# Designing a minibinder against a Streptomyces DUF6415 protein

The target is a DUF6415 family natural product biosynthesis protein from Streptomyces.

Target sequence: MTAVGALPSYPAERWTPPDIDLGLLLEKLQQWQPFAGDAFLDDVTAILEDSPAEDVVEDLMERMRGYSMGLVDIALTHAPQNDTTTELIAQARAVRSEESPGDYRQAVGFLRRMASIFLALFEYLVATKCVREAA

Starting binder: MSKEEIEKLLDSPVGPNYAEKKKKVRDYLEEFAYNLFKQEYKEGKISKKEMEEEIKESKKILENPDPYDKEFKDFLKDLNKRMKRQ

Modelled complex:
């Protein structure tokens, strides 16, 4: 956007804060601290007990990786920092960093390993009261 | 990121994208605080040194935006109070 010859002086730029409620932002962030345990457990059930359909494997893989990020963040922030916590975090990080197999059967096996590892971490966080009551 | 975008993000389900959402909120608040303190300096409400100190402190607080941490909660309360004075 350029004009030549007859420009008035450029208007003064003044930043004004957007009309946002930072108290409400804080309240919503506090709701985010609770892990989405119901969605996670539903997906774990689908992986471990019901064999996921081929057309949802990629979505499940992505969701499982996201759950691991949330579980590890909760563990680092709220769990006691002992050998058990360290081992569970290490296992979750290791499996999350592996490349997913392209083959369906291998991908389901990989999903089952992820689900087992993340479920163990989740159950530990429930037992240590880091999930469900951290809200 | 706009106000509407951050509000939509805050209303989205809690789920597998928690870490990504947390990072986006941190980035939004860091930019918000930067612009607010810079504007206060331009308006003569704080010195240049005070502006630089507040920006540095805000970056430190926002490295890990824990909504249950007292320092983070106090930081947001202070920003909200300053925002209302604009």
């Amino acid at each position: 956007m350029t004009a030549v010859g007859a420009l008035p002086s450029y208007p003064a730029e003044r930043w004004t804060p957007p009309d946002i409620d930072l108290g409400l932002l804080l309240e919503k962030l506090q709701q985010w601290q609770p892990f989405a345990g119901d969605a996670f457990l539903d997906d774990v059930t689908a992986i471990l007990e019901d064999s996921p359909a081929e057309d949802v494997v990629e979505d499940l893989m992505e969701r499982m990786r996201g759950y691991s990020m949330g579980l590890v963040d909760i563990a680092l922030t709220h769990a006691p920092q002992n050998d058990t916590t360290t081992e569970l975090i290490a296992q979750a990080r290791a499996v999350r960093s592996e490349e997913s197999p392209g083959d369906y059967r291998q991908a389901v096996g990989f999903l089952r390993r992820m689900a087992s590892i993340f479920l163990a971490l989740f159950e530990y966080l429930v037992a240590t009261k880091c999930v469900r009551e951290a809200a | 990121m706009s106000k509407e975008e951050i509000e939509k993000l805050l209303d989205s389900p809690v789920g597998p994208n928690y870490a990504e959402k947390k990072k986006k909120v941190r980035d939004y608040l860091e930019e918000f605080a930067y612009n607010l303190f810079k504007q206060e300096y331009k308006e003569g409400k704080i010195s240049k040194k005070e502006m630089e100190e507040e920006i540095k402190e805000s970056k430190k607080i926002l490295e890990n935006p824990d909504p249950y941490d007292k320092e983070f909660k106090d930081f947001l309360k202070d920003l909200n109070k300053r925002m209302k004075r604009q």

All structures and binding outcomes here are computed predictions, and none has been measured.

## The target's tryptophans

The first design swaps Pro13Gly, Lys22Met and Gln86Leu into the binder, and is predicted to bind better. The start has no dependable placement on the target, but now Met22 lies against target Trp32, loop residue Gly13 grazes that ring, and terminal Leu86 covers target Trp15 and Pro17. Nonpolar side chains plausibly suit these ring surfaces, though no swap can take sole credit. This becomes the reference, the design on which further swaps are made.

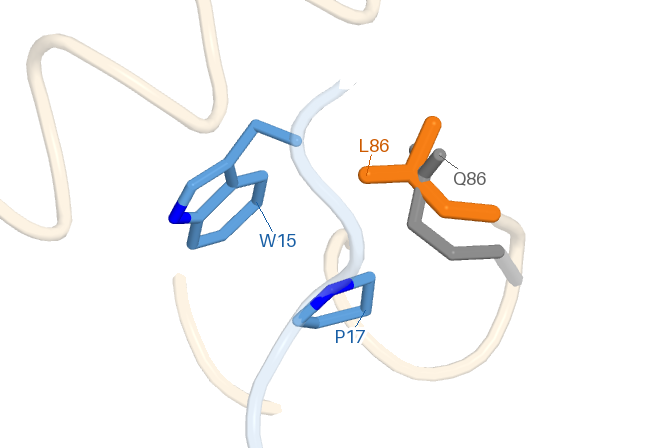
Gln86Leu beside target Trp15 and Pro17, with the old binder laid onto the new pose, the old side chain gray, the new one orange and target residues blue. Dashes in these pictures mark polar contacts in a single prediction; the text counts only contacts that most of the models share.

Leu10Met, Leu36Lys and Leu79Val together are expected to weaken the complex. The model can no longer place the binder reliably. In the reference, Leu10 of helix 1 sits among target Leu25, Lys28, Leu29 and Trp32, Leu36 meets target Trp15, and Leu79 meets target Leu22. Putting a charge against a tryptophan may be costly, but any of the three could be responsible. All are dropped.

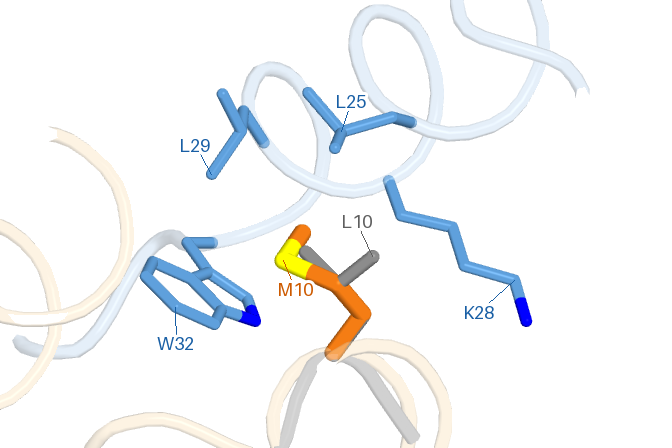
Leu10Met laid onto the earlier pose, with target Leu25, Lys28, Leu29 and Trp32.

## The Met69 face and the target's N-terminal stretch

The Ala19Tyr and Asp66Ser variant is predicted to bind more avidly than the reference. On helix 2, Ala19 only brushed target His78 and Cys130, whereas Tyr19 lies across target Glu62, Arg65, Met69 and Arg96. Loop residue 66, previously without a lasting partner, hydrogen-bonds to target Asp73, and the binder's Tyr18 and Met22 reach target Met69. A broad ring and one less acid near an aspartate could both help. Both swaps are kept.

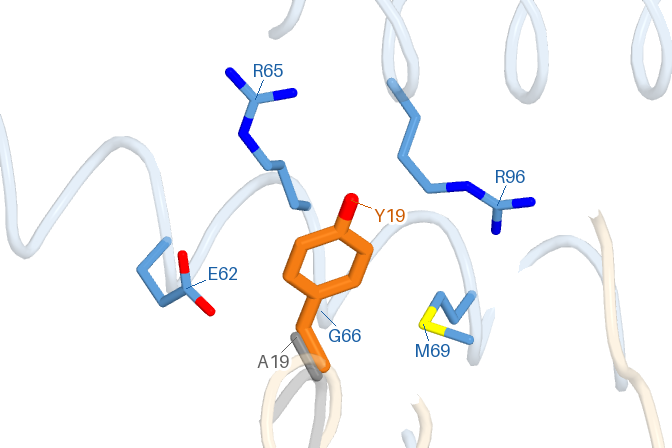
Ala19Tyr with target Glu62, Arg65, Gly66, Met69 and Arg96, the old binder laid onto the new pose.

With Lys42Arg, Asn64Lys and Lys73Tyr, the predicted affinity falls. The pose shifts, and Arg42 loses the lysine's hydrogen bond to the backbone of target Glu13, while Tyr73 still meets target Leu26. Asn64, on helix 3, touched target Arg93 and hydrogen-bonded to target Arg96; Lys64 holds neither, perhaps repelled by their charge. The reference stays.

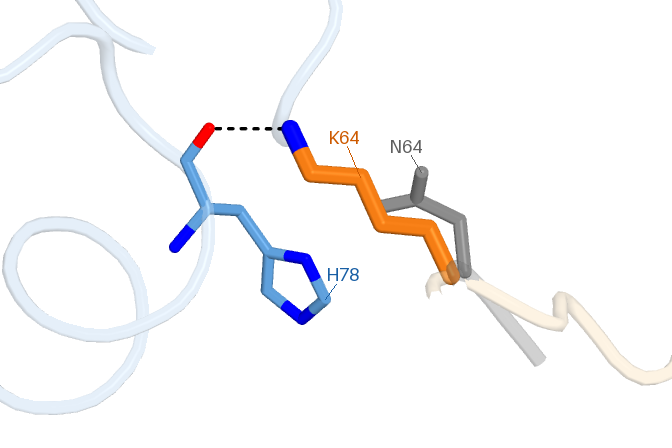
Asn64Lys with target His78, the old binder laid onto the new pose.

Next come Val14His, Tyr19Met and Gln39Tyr, which hurt modelled binding. No trustworthy pose emerges. The swaps disturb Val14 against target Trp32, Gln33 and Pro34, Tyr19 on the target's Met69 face, and Gln39, which hydrogen-bonds to the backbone of target Trp15. With separate patches altered at once, the cause is unresolved, and none is kept.

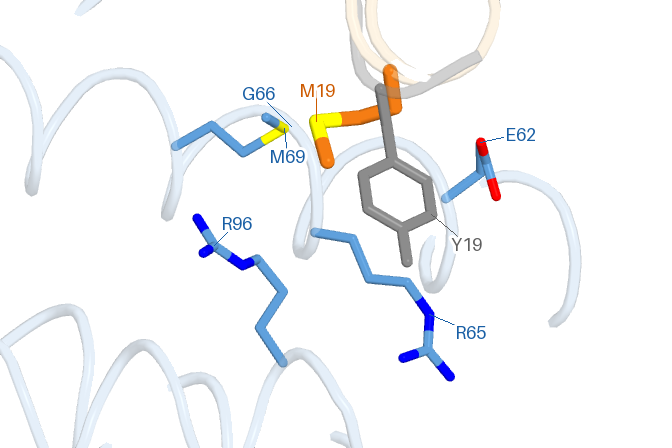
Tyr19Met laid onto the earlier pose, with target Glu62, Arg65, Gly66, Met69 and Arg96.

The Val14Phe, Leu36Met and Ser66Asn variant probably binds worse, by the prediction. Again the placement is uncertain. A ring has now twice replaced Val14 in a design that loses its pose, suggesting little room beside target Trp32 and Pro34. However, Leu36 on target Trp15 and Ser66 at target Asp73 also change. These swaps are discarded.

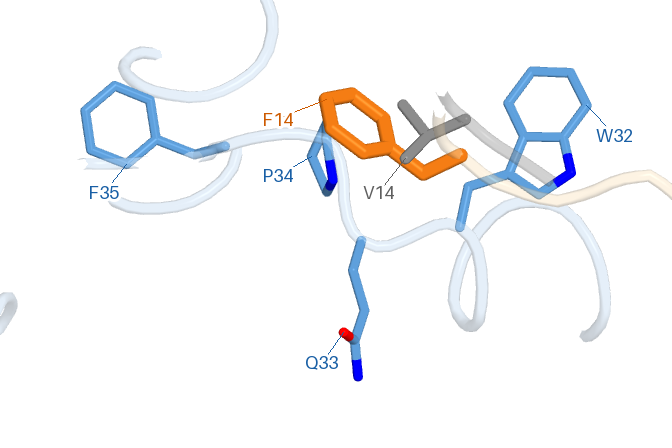
Val14Phe laid onto the earlier pose, with target Trp32, Gln33, Pro34 and Phe35.

Lys3Phe with Gln39Trp is expected to leave the complex about as strong. Both give up hydrogen bonds to the target backbone, at Asp19 and Trp15 respectively. In exchange, Phe3 rests on target Ile20 and Leu25, and Trp39 on target Trp15 and Pro17. The trade of polar for nonpolar contact seems roughly even, and the reference stands.

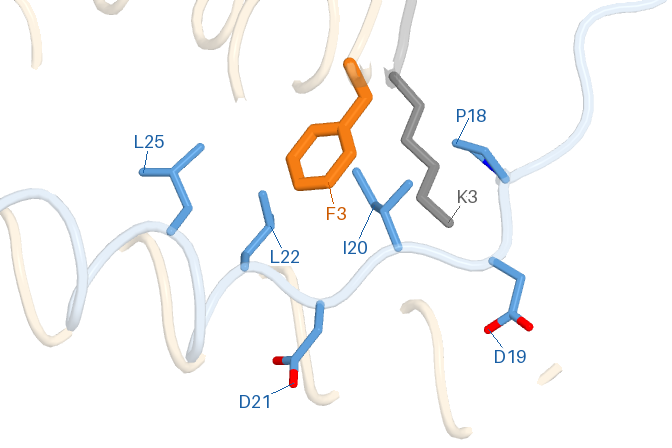
Lys3Phe with target Pro18, Asp19, Ile20, Asp21, Leu22 and Leu25.

The Pro65Met variant is predicted to bind more tightly than the reference. The loop proline only skimmed target Met69, and the longer, flexible methionine settles against it. The binder's Asn64 now hydrogen-bonds to target Arg96 through its backbone instead of its side chain, while its Tyr18 and Ser66 lose their bonds to target Asp73. Better nonpolar packing, or a freer loop, apparently outweighs those losses. Met65 is carried forward.

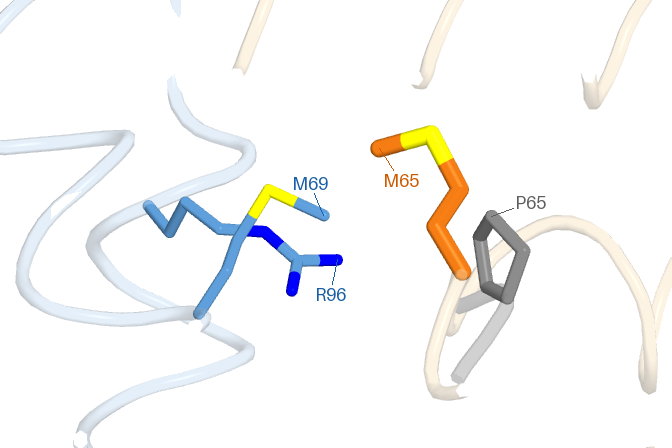
Pro65Met with target Met69 and Arg96.

With Lys21Asn, the computed affinity falls sharply. Either side chain at this helix 2 position touches target Trp32, although lysine's long chain and charged tip generally suit an aromatic face better. Farther off, the binder's Tyr19 loses target Arg96, and its Asn64 loses target Arg93 and Arg96. The local contact alone does not explain so large a drop. Lys21 stays.

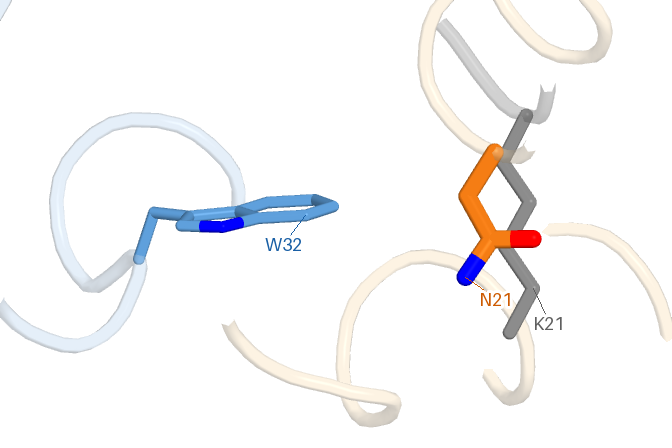
Lys21Asn with target Trp32.

## Helix 4, its preceding loop and the target's leucines

Leu76Ile neither helps nor hurts predicted binding appreciably. The helix 4 side chain moves from target Leu26 to target Leu22, exchanging one aliphatic partner for another. This patch seems to accept either shape, and the reference keeps leucine.

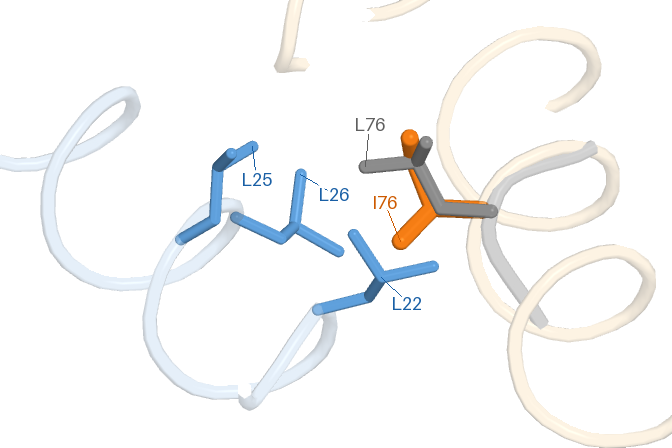
Leu76Ile with target Leu22, Leu25 and Leu26.

The Lys73Ser variant binds worse in the model. Lysine lies against target Leu26, which serine hardly reaches. The lysine's hydrocarbon stem is probably what matters here, and the swap is dropped.

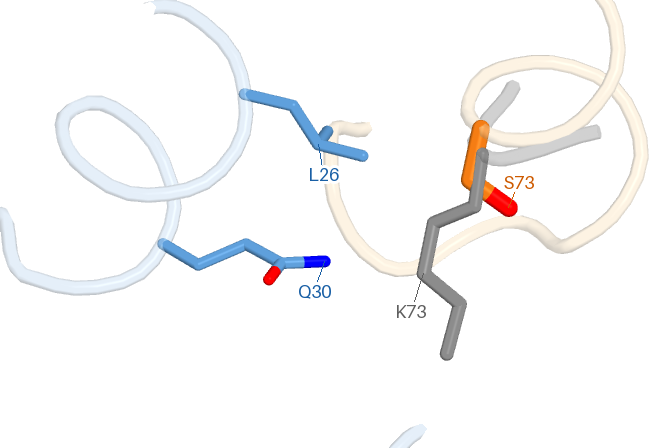
Lys73Ser with target Leu26 and Gln30.

Phe72Tyr is expected to weaken the complex greatly. The ring still sits on target Leu26 and Leu29, where a hydroxyl may be hard to accommodate. New hydrogen bonds appear elsewhere, to target Asp73 and the backbone of target Leu22, but the binder's Tyr19, Asn64 and Met65 lose target Arg96, Arg93 and Met69 respectively. The added bonds apparently cannot compensate, so Phe72 stays.

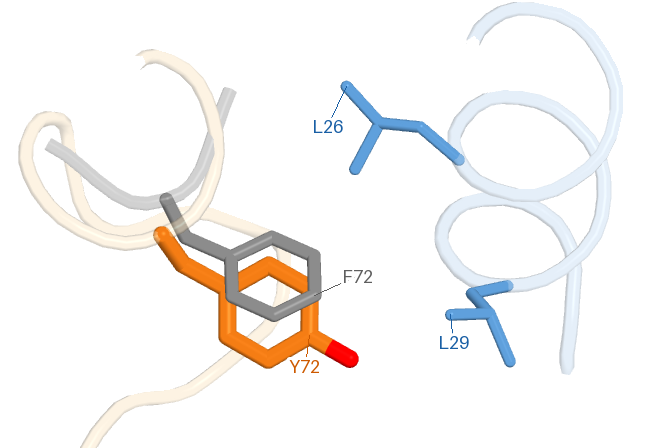
Phe72Tyr with target Leu26 and Leu29.

The Val14Ser, Tyr68Asn and Phe75Leu variant is predicted to bind more avidly than the reference. Ser14 keeps the contacts with target Trp32 and Pro34. In the loop, Tyr68 hydrogen-bonded to the backbone of target Gln30, whereas Asn68 bonds to both target Gln30 and Asp73, a plausible fit for a compact amide. Position 75 has no consistent target contact before or after. The swaps cannot be separated, and all three enter the reference.

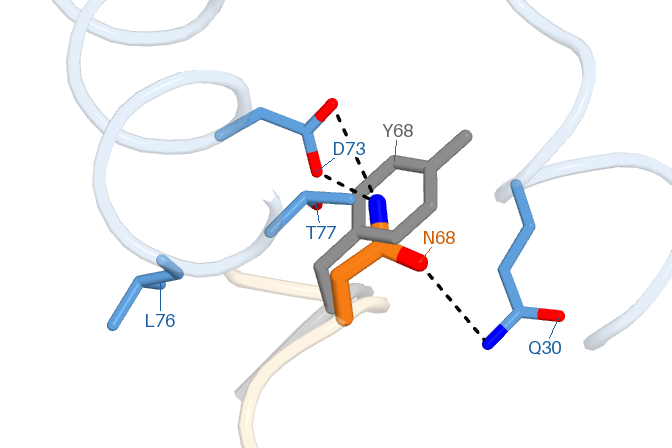
Tyr68Asn with target Gln30, Asp73, Leu76 and Thr77.

With Lys42Leu and Lys73Val, the predicted affinity stays about where it was. Position 42 gives up only a glancing contact with target Glu13. Val73 keeps hold of target Leu26, supporting the idea that this site needs hydrocarbon more than charge. Neither swap is adopted.

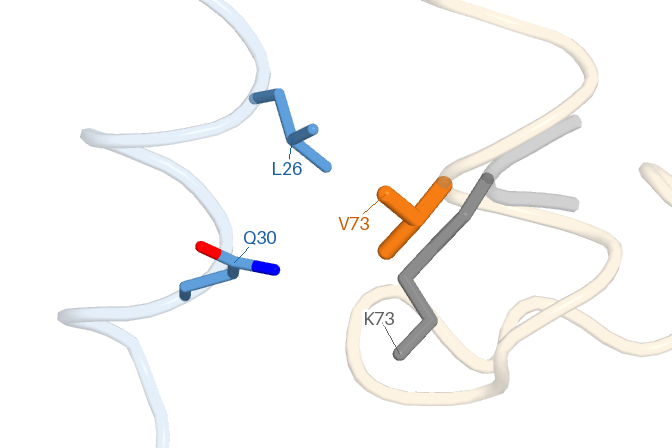
Lys73Val with target Leu26 and Gln30.

## Along the binder's helix 2

Tyr18Phe, Glu20Ser and Lys73Leu together make little difference to modelled binding. Phe18 keeps target Trp32 and Pro34 but leaves target Gly66 and Met69. Glu20 bonded through its backbone to target Glu62, despite the neighbouring like charges; Ser20 bonds to target Asp73 and Thr77 instead. Leu73 still covers target Leu26, while the binder's Met65 loses target Met69. Gains and losses may cancel, and the reference is unchanged.

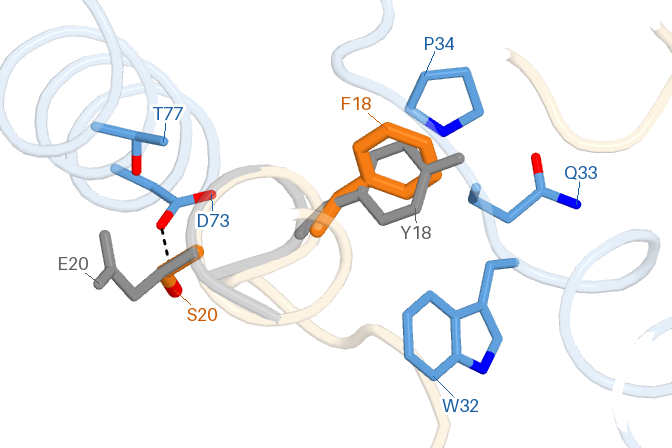
Tyr18Phe and Glu20Ser with target Trp32, Gln33, Pro34, Asp73 and Thr77, the old binder laid onto the new pose.

The Phe32Leu variant is predicted to bind about equally. The ring spans target Trp15, Pro17, Pro18 and Leu22, while leucine reaches only Pro18. The binder's Leu79 and Met83 pick up target Leu22, perhaps making up the difference. Phe32 is retained.

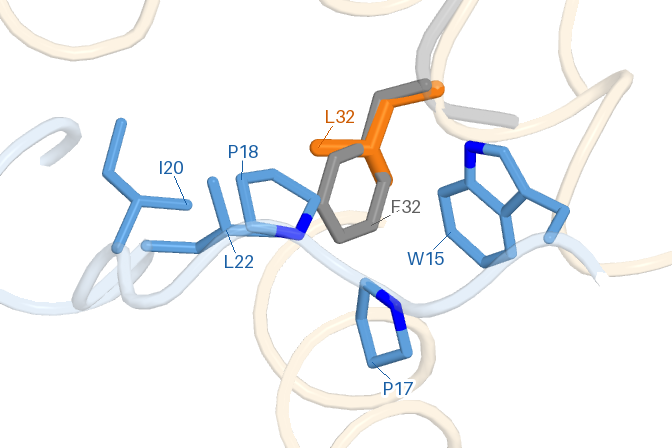
Phe32Leu with target Trp15, Pro17, Pro18, Ile20 and Leu22.

Val25Ala, Leu29Ile and Lys42Leu are expected to weaken the complex. Ala25 nearly loses the valine's contact with target Leu29, Ile29 still meets target Leu25, and Leu42 again has no stable partner. Since Lys42Leu appeared in a neutral design, suspicion falls on the other two, especially the shortened side chain at 25. All are dropped.

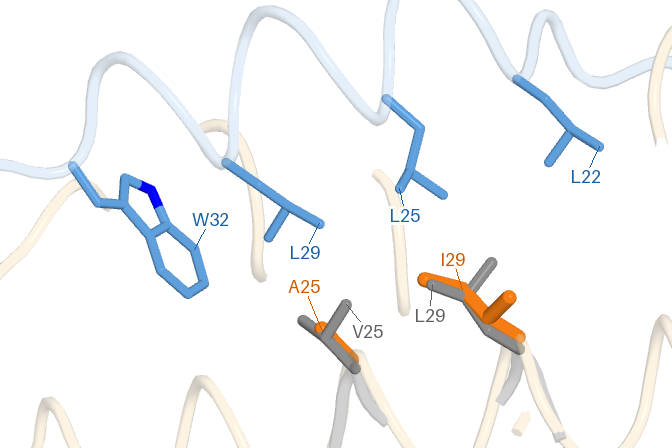
Leu29Ile and Val25Ala with target Leu22, Leu25, Leu29 and Trp32.

The Tyr18Trp, Tyr19Phe and Glu43Asp variant is predicted to bind less avidly than the reference. Phe19 keeps target Arg65, Met69 and Arg96, and Asp43 keeps the salt bridge to target Arg14. Trp18 trades target Pro34 for Gln33 and Gly70, while the binder's Met65 loses target Met69 and its Glu20 loses the bond to target Glu62. The larger ring may crowd this face, though it is not tested alone. The reference holds.

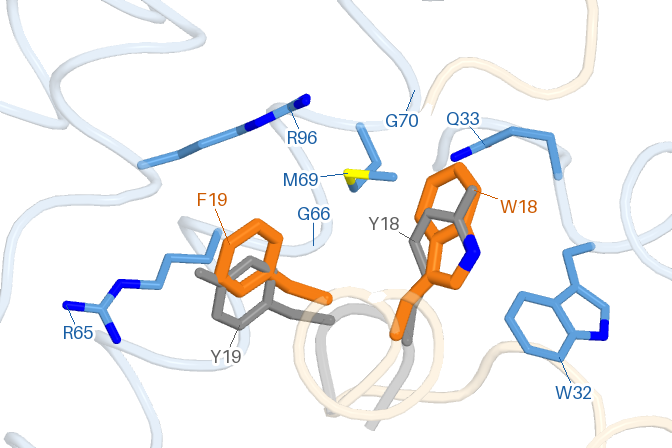
Tyr18Trp and Tyr19Phe with target Trp32, Gln33, Arg65, Gly66, Met69, Gly70 and Arg96.

## The interface as a whole

The best design carries Pro13Gly, Val14Ser, Ala19Tyr, Lys22Met, Pro65Met, Asp66Ser, Tyr68Asn, Phe75Leu and Gln86Leu. It has a confidently modelled interface and is predicted to bind far better than the start.

Final binder: MSKEEIEKLLDSGSGPNYYEKMKKVRDYLEEFAYNLFKQEYKEGKISKKEMEEEIKESKKILENMSPNDKEFKDLLKDLNKRMKRL

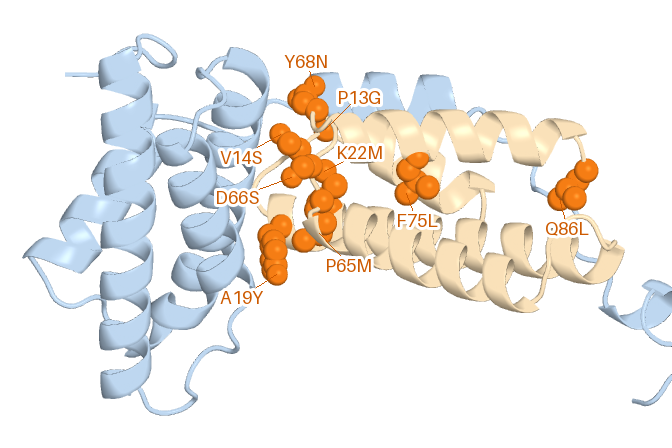
The final complex, with the target pale blue, the binder pale orange and side chains that differ from the start as orange spheres.

The predictions favor nonpolar cover for the target's leucine-rich helix, Leu22 to Leu29, supplied by the binder's Leu10, Val25, Leu29, Phe72 and Leu76. Binder position 73 needs enough hydrocarbon to reach target Leu26; lysine, valine and leucine all appear to serve. Around target Trp32 and Met69, the favored binder has tyrosines at 18 and 19, lysine at 21, methionines at 22 and 65, and a small residue at 14. Its Phe32, Leu36 and Leu86 cover target Trp15, though leucine is tolerated at 32.

At the polar edges, the predictions favor small neutral binder residues: Asn64 and Ser66 near target Arg93 and Arg96, and Asn68 at target Gln30 and Asp73. The binder's Asp11 and Glu43 pair with target Lys28 and Arg14, though their value is not tested separately.

The clearest things to avoid in the binder, each from a single swap, are asparagine at 21, tyrosine at 72 and serine at 73. Rings at 14, lysine at 36 or 64, alanine at 25 and tryptophan at 18 are suspect, but only from combined swaps. Both large predicted losses also loosen the hold on target Arg93 and Arg96, so that patch is worth checking even after a distant swap.